User: What is the target, and where does the binder sit?
Target sequence: MELVQLYRAFADATRLRILCVLQDGPLCVCHFQTVLAEPQVKISKHLGYLRERGLVVASRRGNWVIYALPPERARSTELEANLACLADCVKTDAEFKRDRARLKKLDVACSPVAGKRDAEAACGCAEAG
Starting minibinder: FRELARSLNSRERPHFRRIQRALEENGGGDARAARFLVRFFYRLFRPSLSEAARRAFEAFLRA

The predicted pose of the binder on its target:
């Protein structure tokens, strides 16, 4: 991944928010809708953009598509530094704080981030792209 | 951005201008994305920046 392509990927606020919430653990597409309060079509487009560039990884769990950050050993030095900077910015940015608050509410209801983001039927996620 | 770029040396400035170009290619960029990328550049290059450059970046990020 060339550095300029990394800057292009991070030059969009929605993609930054996606990367921000993924720092707390893997997330399925429909949970992004709830957490980011954005249409699923828009979220899926950005996730595809990021996946094509190796900035997120996708896996399938039953009928769900789960997105996560690449394993630490697969991250470039630049990507790691960028993610660290993003983690610091979460502490002060109001929009990222709102995203985190919605994620925490989802965790309580479905326990998706606190180690129980398993795809149980009660928290069901429509299969999408 | 021009003031920040002007504070940089000839090796640093092209890297910084790539950030500016990336924001323009994304439809002018959100101010939040712009501030984030400036902060990222500063964290990455701060140890090698001049005192004048450090002051300029810190002033921008403080605002």
């Amino acid at each position: 991944m060339e550095l300029v392509q990394l800057y292009r990927a991070f030059a969009d606020a929605t993609r930054l928010r996606i990367l921000c919430v993924l720092q707390d653990g893997p997330l399925c597409v429909c949970h992004f809708q709830t957490v980011l309060a954005e249409p699923q079509v828009k979220i899926s487009k950005h996730l595809g953009y990021l996946r094509e560039r190796g900035l997120v990884v996708a896996s399938r769990r039953g009928n769900w598509v789960i997105y996560a950050l690449p394993p630490e050993r697969a991250r470039s030095t630049e990507l790691e530094a960028n993610l660290a900077c993003l983690a610091d910015c979460v502490k002060t940015d109001a929009e990222f704080k709102r995203d985190r608050a919605r994620l925490k509410k989802l965790d309580v209801a479905c326990s998706p981030v606190a180690g129980k983001r398993d795809a149980e039927a009660a928290c069901g996620c429509a299969e999408a792209g | 951005f021009r003031e920040l770029a002007r504070s940089l040396n000839s090796r640093e400035r092209p890297h910084f201008r790539r950030i500016q170009r990336a924001l323009e290619e994304n439809g002018g960029g959100d101010a939040r994305a712009a501030r984030f990328l400036v902060r990222f550049f500063y964290r990455l290059f701060r140890p090698s920046l001049s005192e004048a450059a450090r002051r300029a970046f810190e002033a921008f990020l403080r605002a």

Model: It is a bacterial protein with an ArsR-type helix-turn-helix domain. The site is mostly helical, with one stretch including target Y7, R8, F10, A11 and R15, and another including A81, N82, C85, L86, D88 and C89. The binder meets it chiefly through its second and third helices. All structures and outcomes here are computed, and no affinity is measured. Each design is compared with the parent, the best design so far.

User: In binder helix 3, F36 touches target F10, L16, C85, L86 and C89, while R39 touches C85 and C89. How would you describe the impact of F36->V/R39->F on binding?

Model: Negligible, most likely. The predicted placement is uncertain, so the new contacts can't be read. The starting design remains the parent.

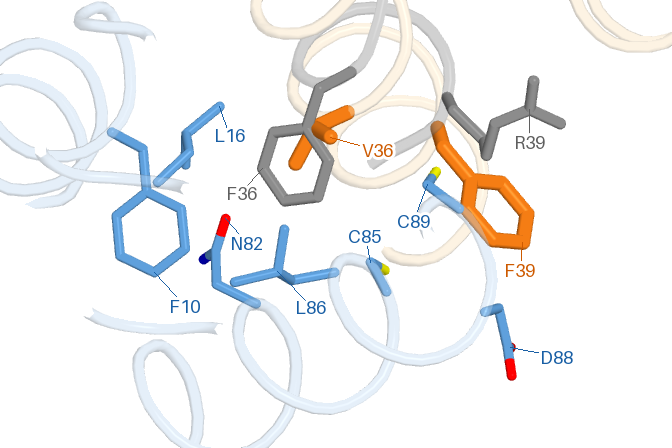
F36->V/R39->F near target F10, C85 and C89, with old side chains gray, new ones orange and target residues blue. In every panel, a dashed line is a polar contact in that particular model; some don't hold up in repeat predictions, and the text doesn't count them.

User: Binder R32, also in helix 3, lies against target F96 and forms salt bridges with D93 and E95. What's the binding outcome of R32->I/F36->V?

Model: A large predicted improvement, making this the parent. I32 contacts target A13, C89, V90 and F96, while V36 keeps C85, L86 and C89. Compact hydrophobic side chains plausibly suit this largely nonpolar patch, despite the lost salt bridges. The earlier V36 design also changed position 39, so neither edit is isolated.

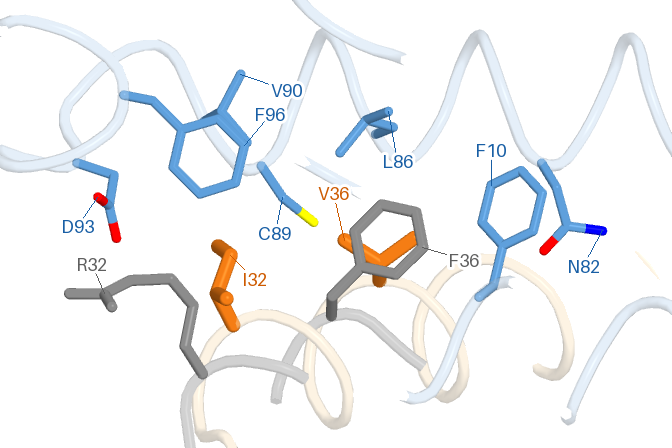
R32->I/F36->V near target L86, C89, V90 and F96.

User: Binder A22 in helix 2 touches target Y7 and R8, V36 touches C85, L86 and C89, and L37 touches Y7, F10 and A11. Is A22->L/V36->A/L37->V worth synthesizing for tighter binding?

Model: No, it is predicted to bind much worse, with no reliable placement. Leucine may crowd position 22, while the smaller helix 3 residues may leave gaps.

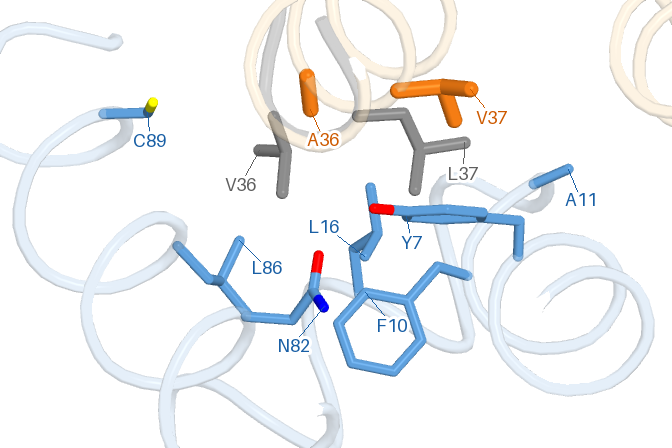
V36->A/L37->V near target Y7, F10, L86 and C89.

User: Binder loop residue D30 hydrogen-bonds to the backbone of target A13 and sits near the like-charged D12. R46 has no steady contact. What impact does D30->S/R46->K have?

Model: Negligible, most likely, so the parent stays. S30 only grazes A13, and K46 stays off the target. Removing the repulsion may offset losing the hydrogen bond.

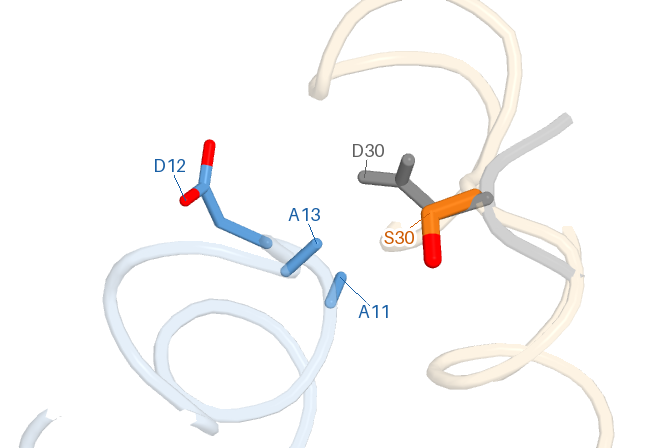
D30->S near target A11, D12 and A13.

User: In binder helix 2, I19 touches target Y7 and L23 touches A11. R39 lies along C85 and C89. What's the outcome of I19->V/L23->V/R39->V?

Model: A predicted reduction in binding. V19 and V39 keep their partners, but V23 scarcely reaches A11. That looser fit is a possible cause, though all three side chains shrink together.

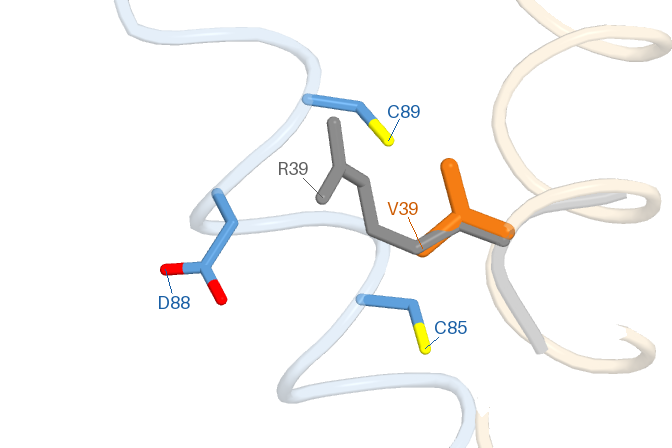
R39->V near target C85, D88 and C89.

User: Binder A22 sits against target Y7 and R8, and R43 in helix 3 touches C85. Is A22->L/R43->F worth making?

Model: No, it probably binds far worse, and the model can't place it confidently. Both designs with L22 fare badly, which hints at limited room there, but the aromatic ring at 43 could also be responsible.

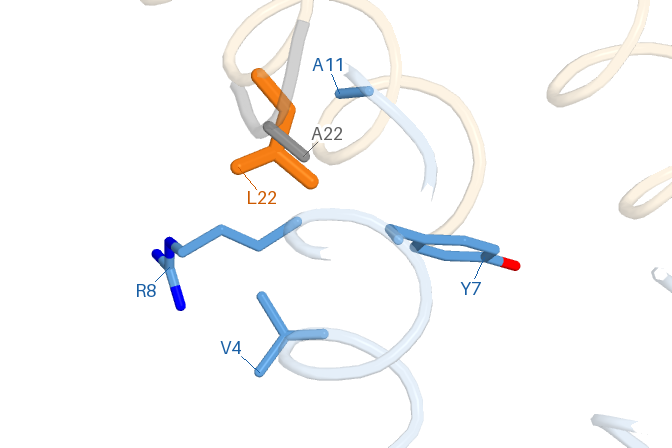
A22->L near target Y7, R8 and A11.

User: Binder loop residue N26 touches target A11 and hydrogen-bonds to target R15. F40 in helix 3 contacts L3, Y7, A81 and N82. How does N26->H/F40->A affect binding?

Model: Negligibly, most likely, and the parent stays. H26 hydrogen-bonds to target D12 instead, and A40 touches A81, N82 and C85. Binder V36 gains F10, and L44 gains E78 and A81, so neighbors may make up for the missing ring.

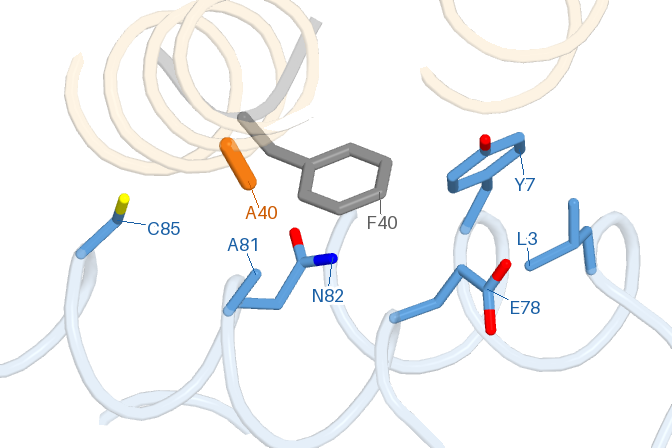
F40->A near target Y7, A81, N82 and C85.

User: Binder H15 in helix 2 rests against target Y7 and hydrogen-bonds to it, while L23 touches A11. What's the outcome of H15->A/L23->M?

Model: A large predicted reduction. M23 reaches Y7 and A11, but A15 has no steady contact. Binder D30 also loses its bond to A13, and I32 loses C89. The missing histidine contact may matter, or methionine may unsettle the fit.

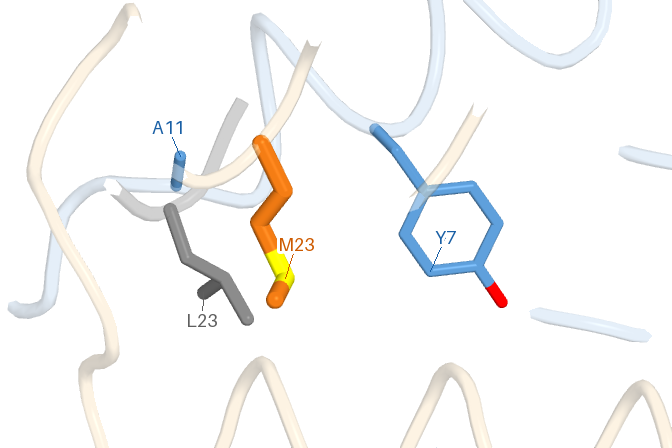
L23->M near target Y7 and A11.

User: Binder D30 bonds to target A13 near D12, and L37 touches Y7, F10 and A11. Is D30->N/L37->F worth synthesizing?

Model: Probably not; predicted binding looks unchanged. N30 hydrogen-bonds to the backbone of target F10, and F37 keeps only Y7. Binder H15 and A22 lose Y7, while L23 gains it and I19 gains L3 and V4. These exchanges may roughly cancel.

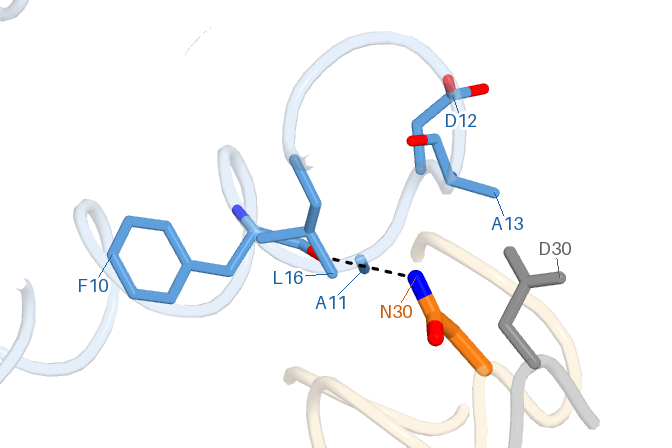
D30->N near target F10, A11, D12 and A13.

User: Binder I19 touches target Y7, L23 touches A11, and F40 spans L3, Y7, A81 and N82. What impact does I19->V/L23->A/F40->R have?

Model: Strongly negative, most likely, with no dependable pose. Trimming helix 2 removes hydrophobic surface, and arginine brings charge into a mostly uncharged patch. Either could hurt.

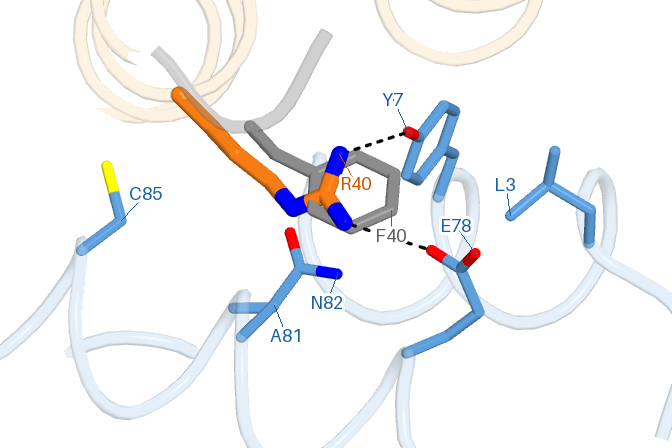
F40->R near target Y7, A81 and N82.

User: With binder L23 against target A11 and R43 against C85, what's the outcome of L23->S/R43->E?

Model: A large predicted reduction, and the binder's position is uncertain. Serine offers little nonpolar cover for A11, while glutamate might be repelled by nearby target D88.

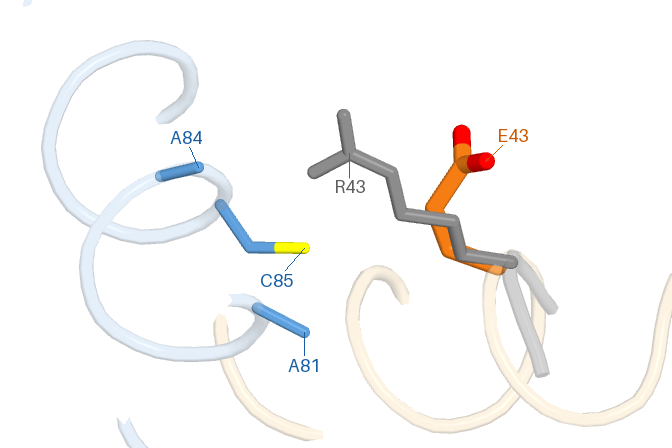
R43->E near target A81, A84 and C85.

User: Binder H15 bonds to target Y7, L23 touches A11, and I32 meets A13, C89, V90 and F96. Is H15->N/L23->M/I32->F worth making?

Model: No, it is expected to bind much worse, and no trustworthy pose emerges. Phenylalanine may be too bulky at 32, but changing 15 and 23 together has already fared badly without it.

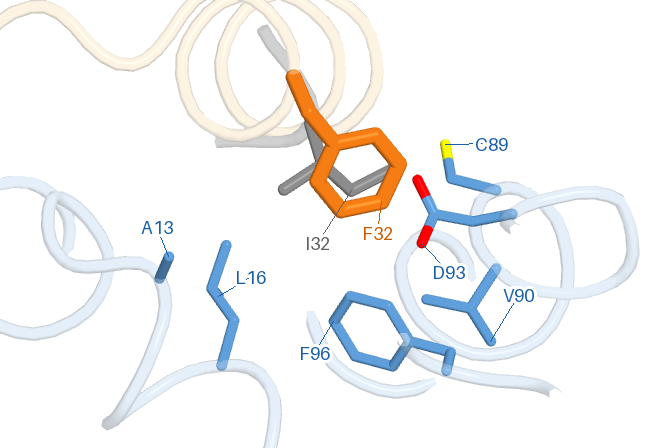
I32->F near target A13, C89, V90 and F96.

User: Binder D30 sits by target D12 and A13, and L37 touches Y7, F10 and A11. How would you describe the impact of D30->Y/L37->K?

Model: Very negative, most likely, with no clear placement. Burying lysine's charge against nonpolar residues is a plausible cost, though tyrosine could also crowd the loop.

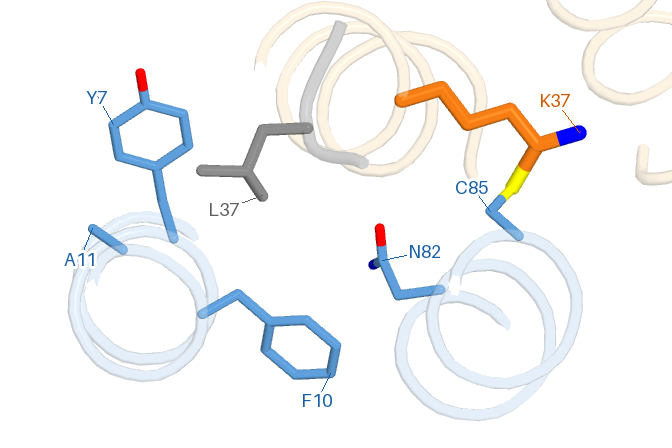
L37->K near target Y7, F10 and A11.

User: Binder D30 neighbors target D12 and A13, R39 touches C85 and C89, and F40 touches L3, Y7, A81 and N82. What's the outcome of D30->S/R39->K/F40->Y?

Model: A predicted improvement, and this becomes the parent. S30 brushes A11 and A13, K39 keeps both cysteines, and Y40 keeps Y7, A81 and N82. S30 made no apparent difference alongside K46, which points tentatively to the other edits or the combination. The contacts don't explain the gain.

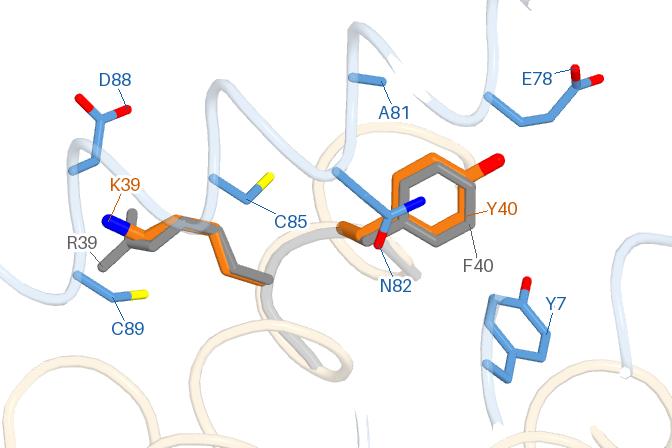
R39->K/F40->Y near target Y7, A81, N82, C85 and C89.

User: Binder H15 bonds to target Y7. In helix 3, R35 just grazes C89 and F41 has no steady contact. Is H15->D/R35->A/F41->H worth synthesizing?

Model: No, it probably binds far worse. A35 touches C89 and H41 brushes L3, but D15 loses Y7. Binder R18 and A22 also lose Y7, and E25 loses its salt bridge to target R8. Despite new contacts from I19 and L23, helix 2 seems less well seated.

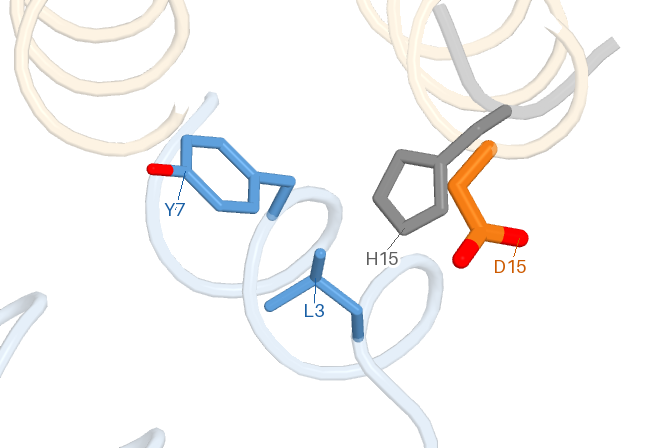
H15->D near target L3 and Y7.

User: Binder L23 touches target A11, L37 touches Y7, F10 and A11, and R43 touches C85 and forms a salt bridge with D88. What impact does L23->F/L37->K/R43->K have?

Model: Strongly negative, most likely, and the pose is unresolved. Both K37 designs fare badly, consistent with a costly buried charge, though the other edits may contribute.

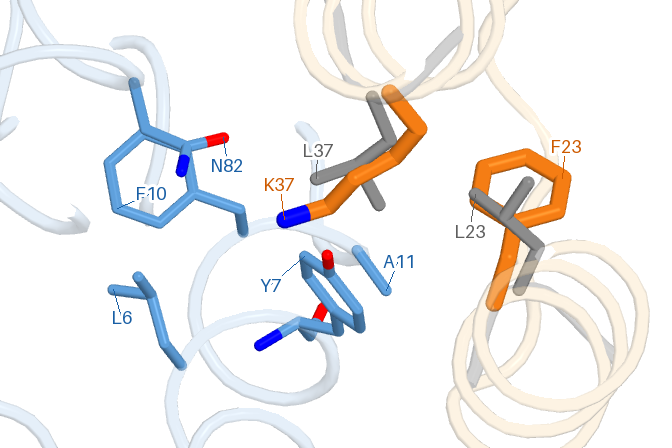
L23->F/L37->K near target Y7, F10 and A11.

User: Binder H15 bonds to target Y7, and R18, also in helix 2, touches V4 and Y7. What's the outcome of H15->D/R18->L?

Model: A large predicted reduction. Neither new residue holds a steady contact, and the pose shifts. Binder I19 and A22 lose Y7, while F1 moves against target L3, V4 and Y7. Both D15 designs disturb helix 2's contacts, suggesting that histidine helps position it.

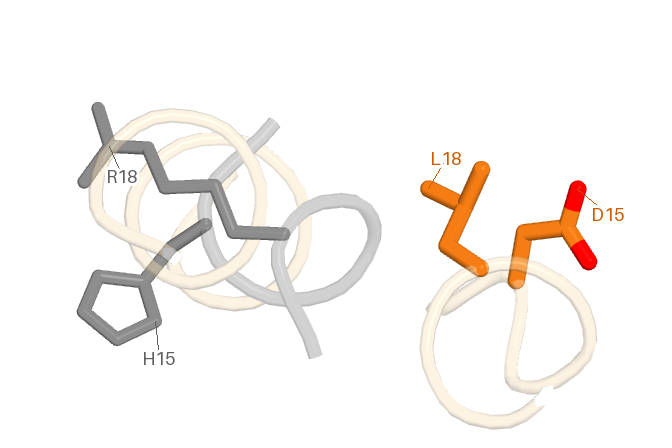
H15->D/R18->L with the old binder laid onto the new pose and no target residue close enough to draw.

User: Binder L23 touches target A11, and R43 meets C85 and D88. Is L23->V/R43->Q worth making?

Model: No, it is predicted to bind much worse. V23 and Q43 only skim A11 and C85, respectively. The salt bridge from 43 disappears, and binder K39 pairs with D88 instead. That apparently can't compensate for two shorter side chains.

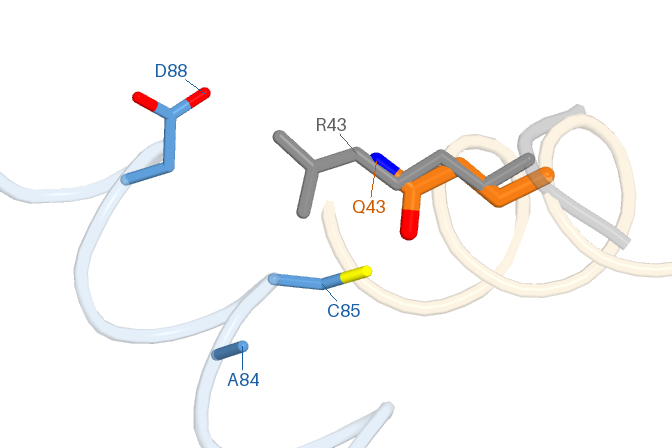
R43->Q near target A84, C85 and D88.

User: Binder S7, in a loop, has no steady contact, and R18 touches target V4 and Y7. How would you describe the impact of S7->D/R18->L?

Model: Positive, most likely, so it becomes the parent. Binder D7 stays off the target, while L18 lies against target Y7. Leucine may suit that ring when H15 is retained, which would point to D15 in the earlier L18 design's decline. An indirect contribution from D7 remains possible.

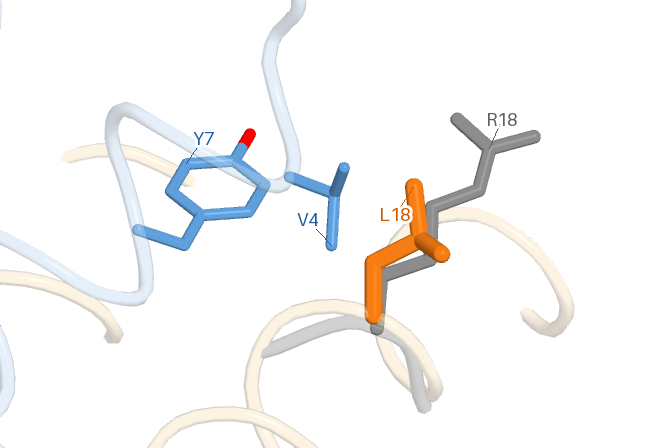
R18->L near target V4 and Y7.

User: Which design is best overall?

Model: This latest one, carrying S7->D/R18->L/D30->S/R32->I/F36->V/R39->K/F40->Y. It is predicted to bind far better than the start, with a confidently modelled interface.
Final sequence: FRELARDLNSRERPHFRLIQRALEENGGGSAIAARVLVKYFYRLFRPSLSEAARRAFEAFLRA

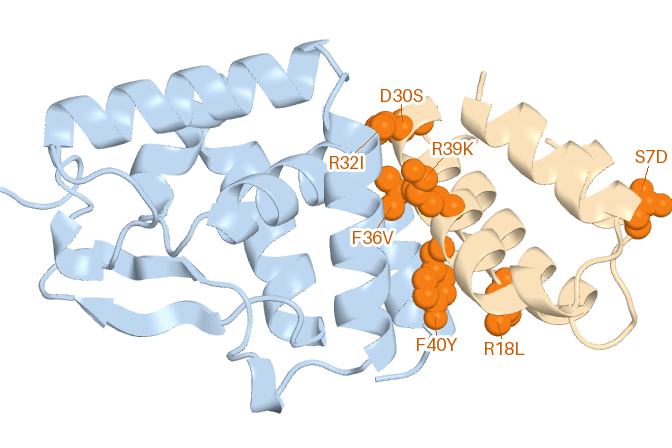
The final complex, with the target pale blue, the binder pale orange and side chains that differ from the start as orange spheres.

User: What does this target want from a binder?

Model: The predictions favor nonpolar cover over both stretches of the site, edged by polar contacts. In binder helix 2, that means H15 hydrogen-bonding to target Y7, hydrophobic L18 and I19 against its ring, a small A22, and L23 over A11. Binder E25 and N26 pair with target R8 and R15.

In helix 3, they favor branched hydrophobic residues: I32 against target C89, V90 and F96, V36 against C85, L86 and C89, and L37 against Y7 and F10. Binder K39 lies along the cysteines, Y40 spans Y7, A81 and N82, and R43 reaches D88. Position 30 tolerates small polar residues.

They disfavor replacing binder H15, L23 or R43, enlarging A22, and putting positive charge at 37 or 40. Every design combines edits, so these preferences for individual positions remain inferences.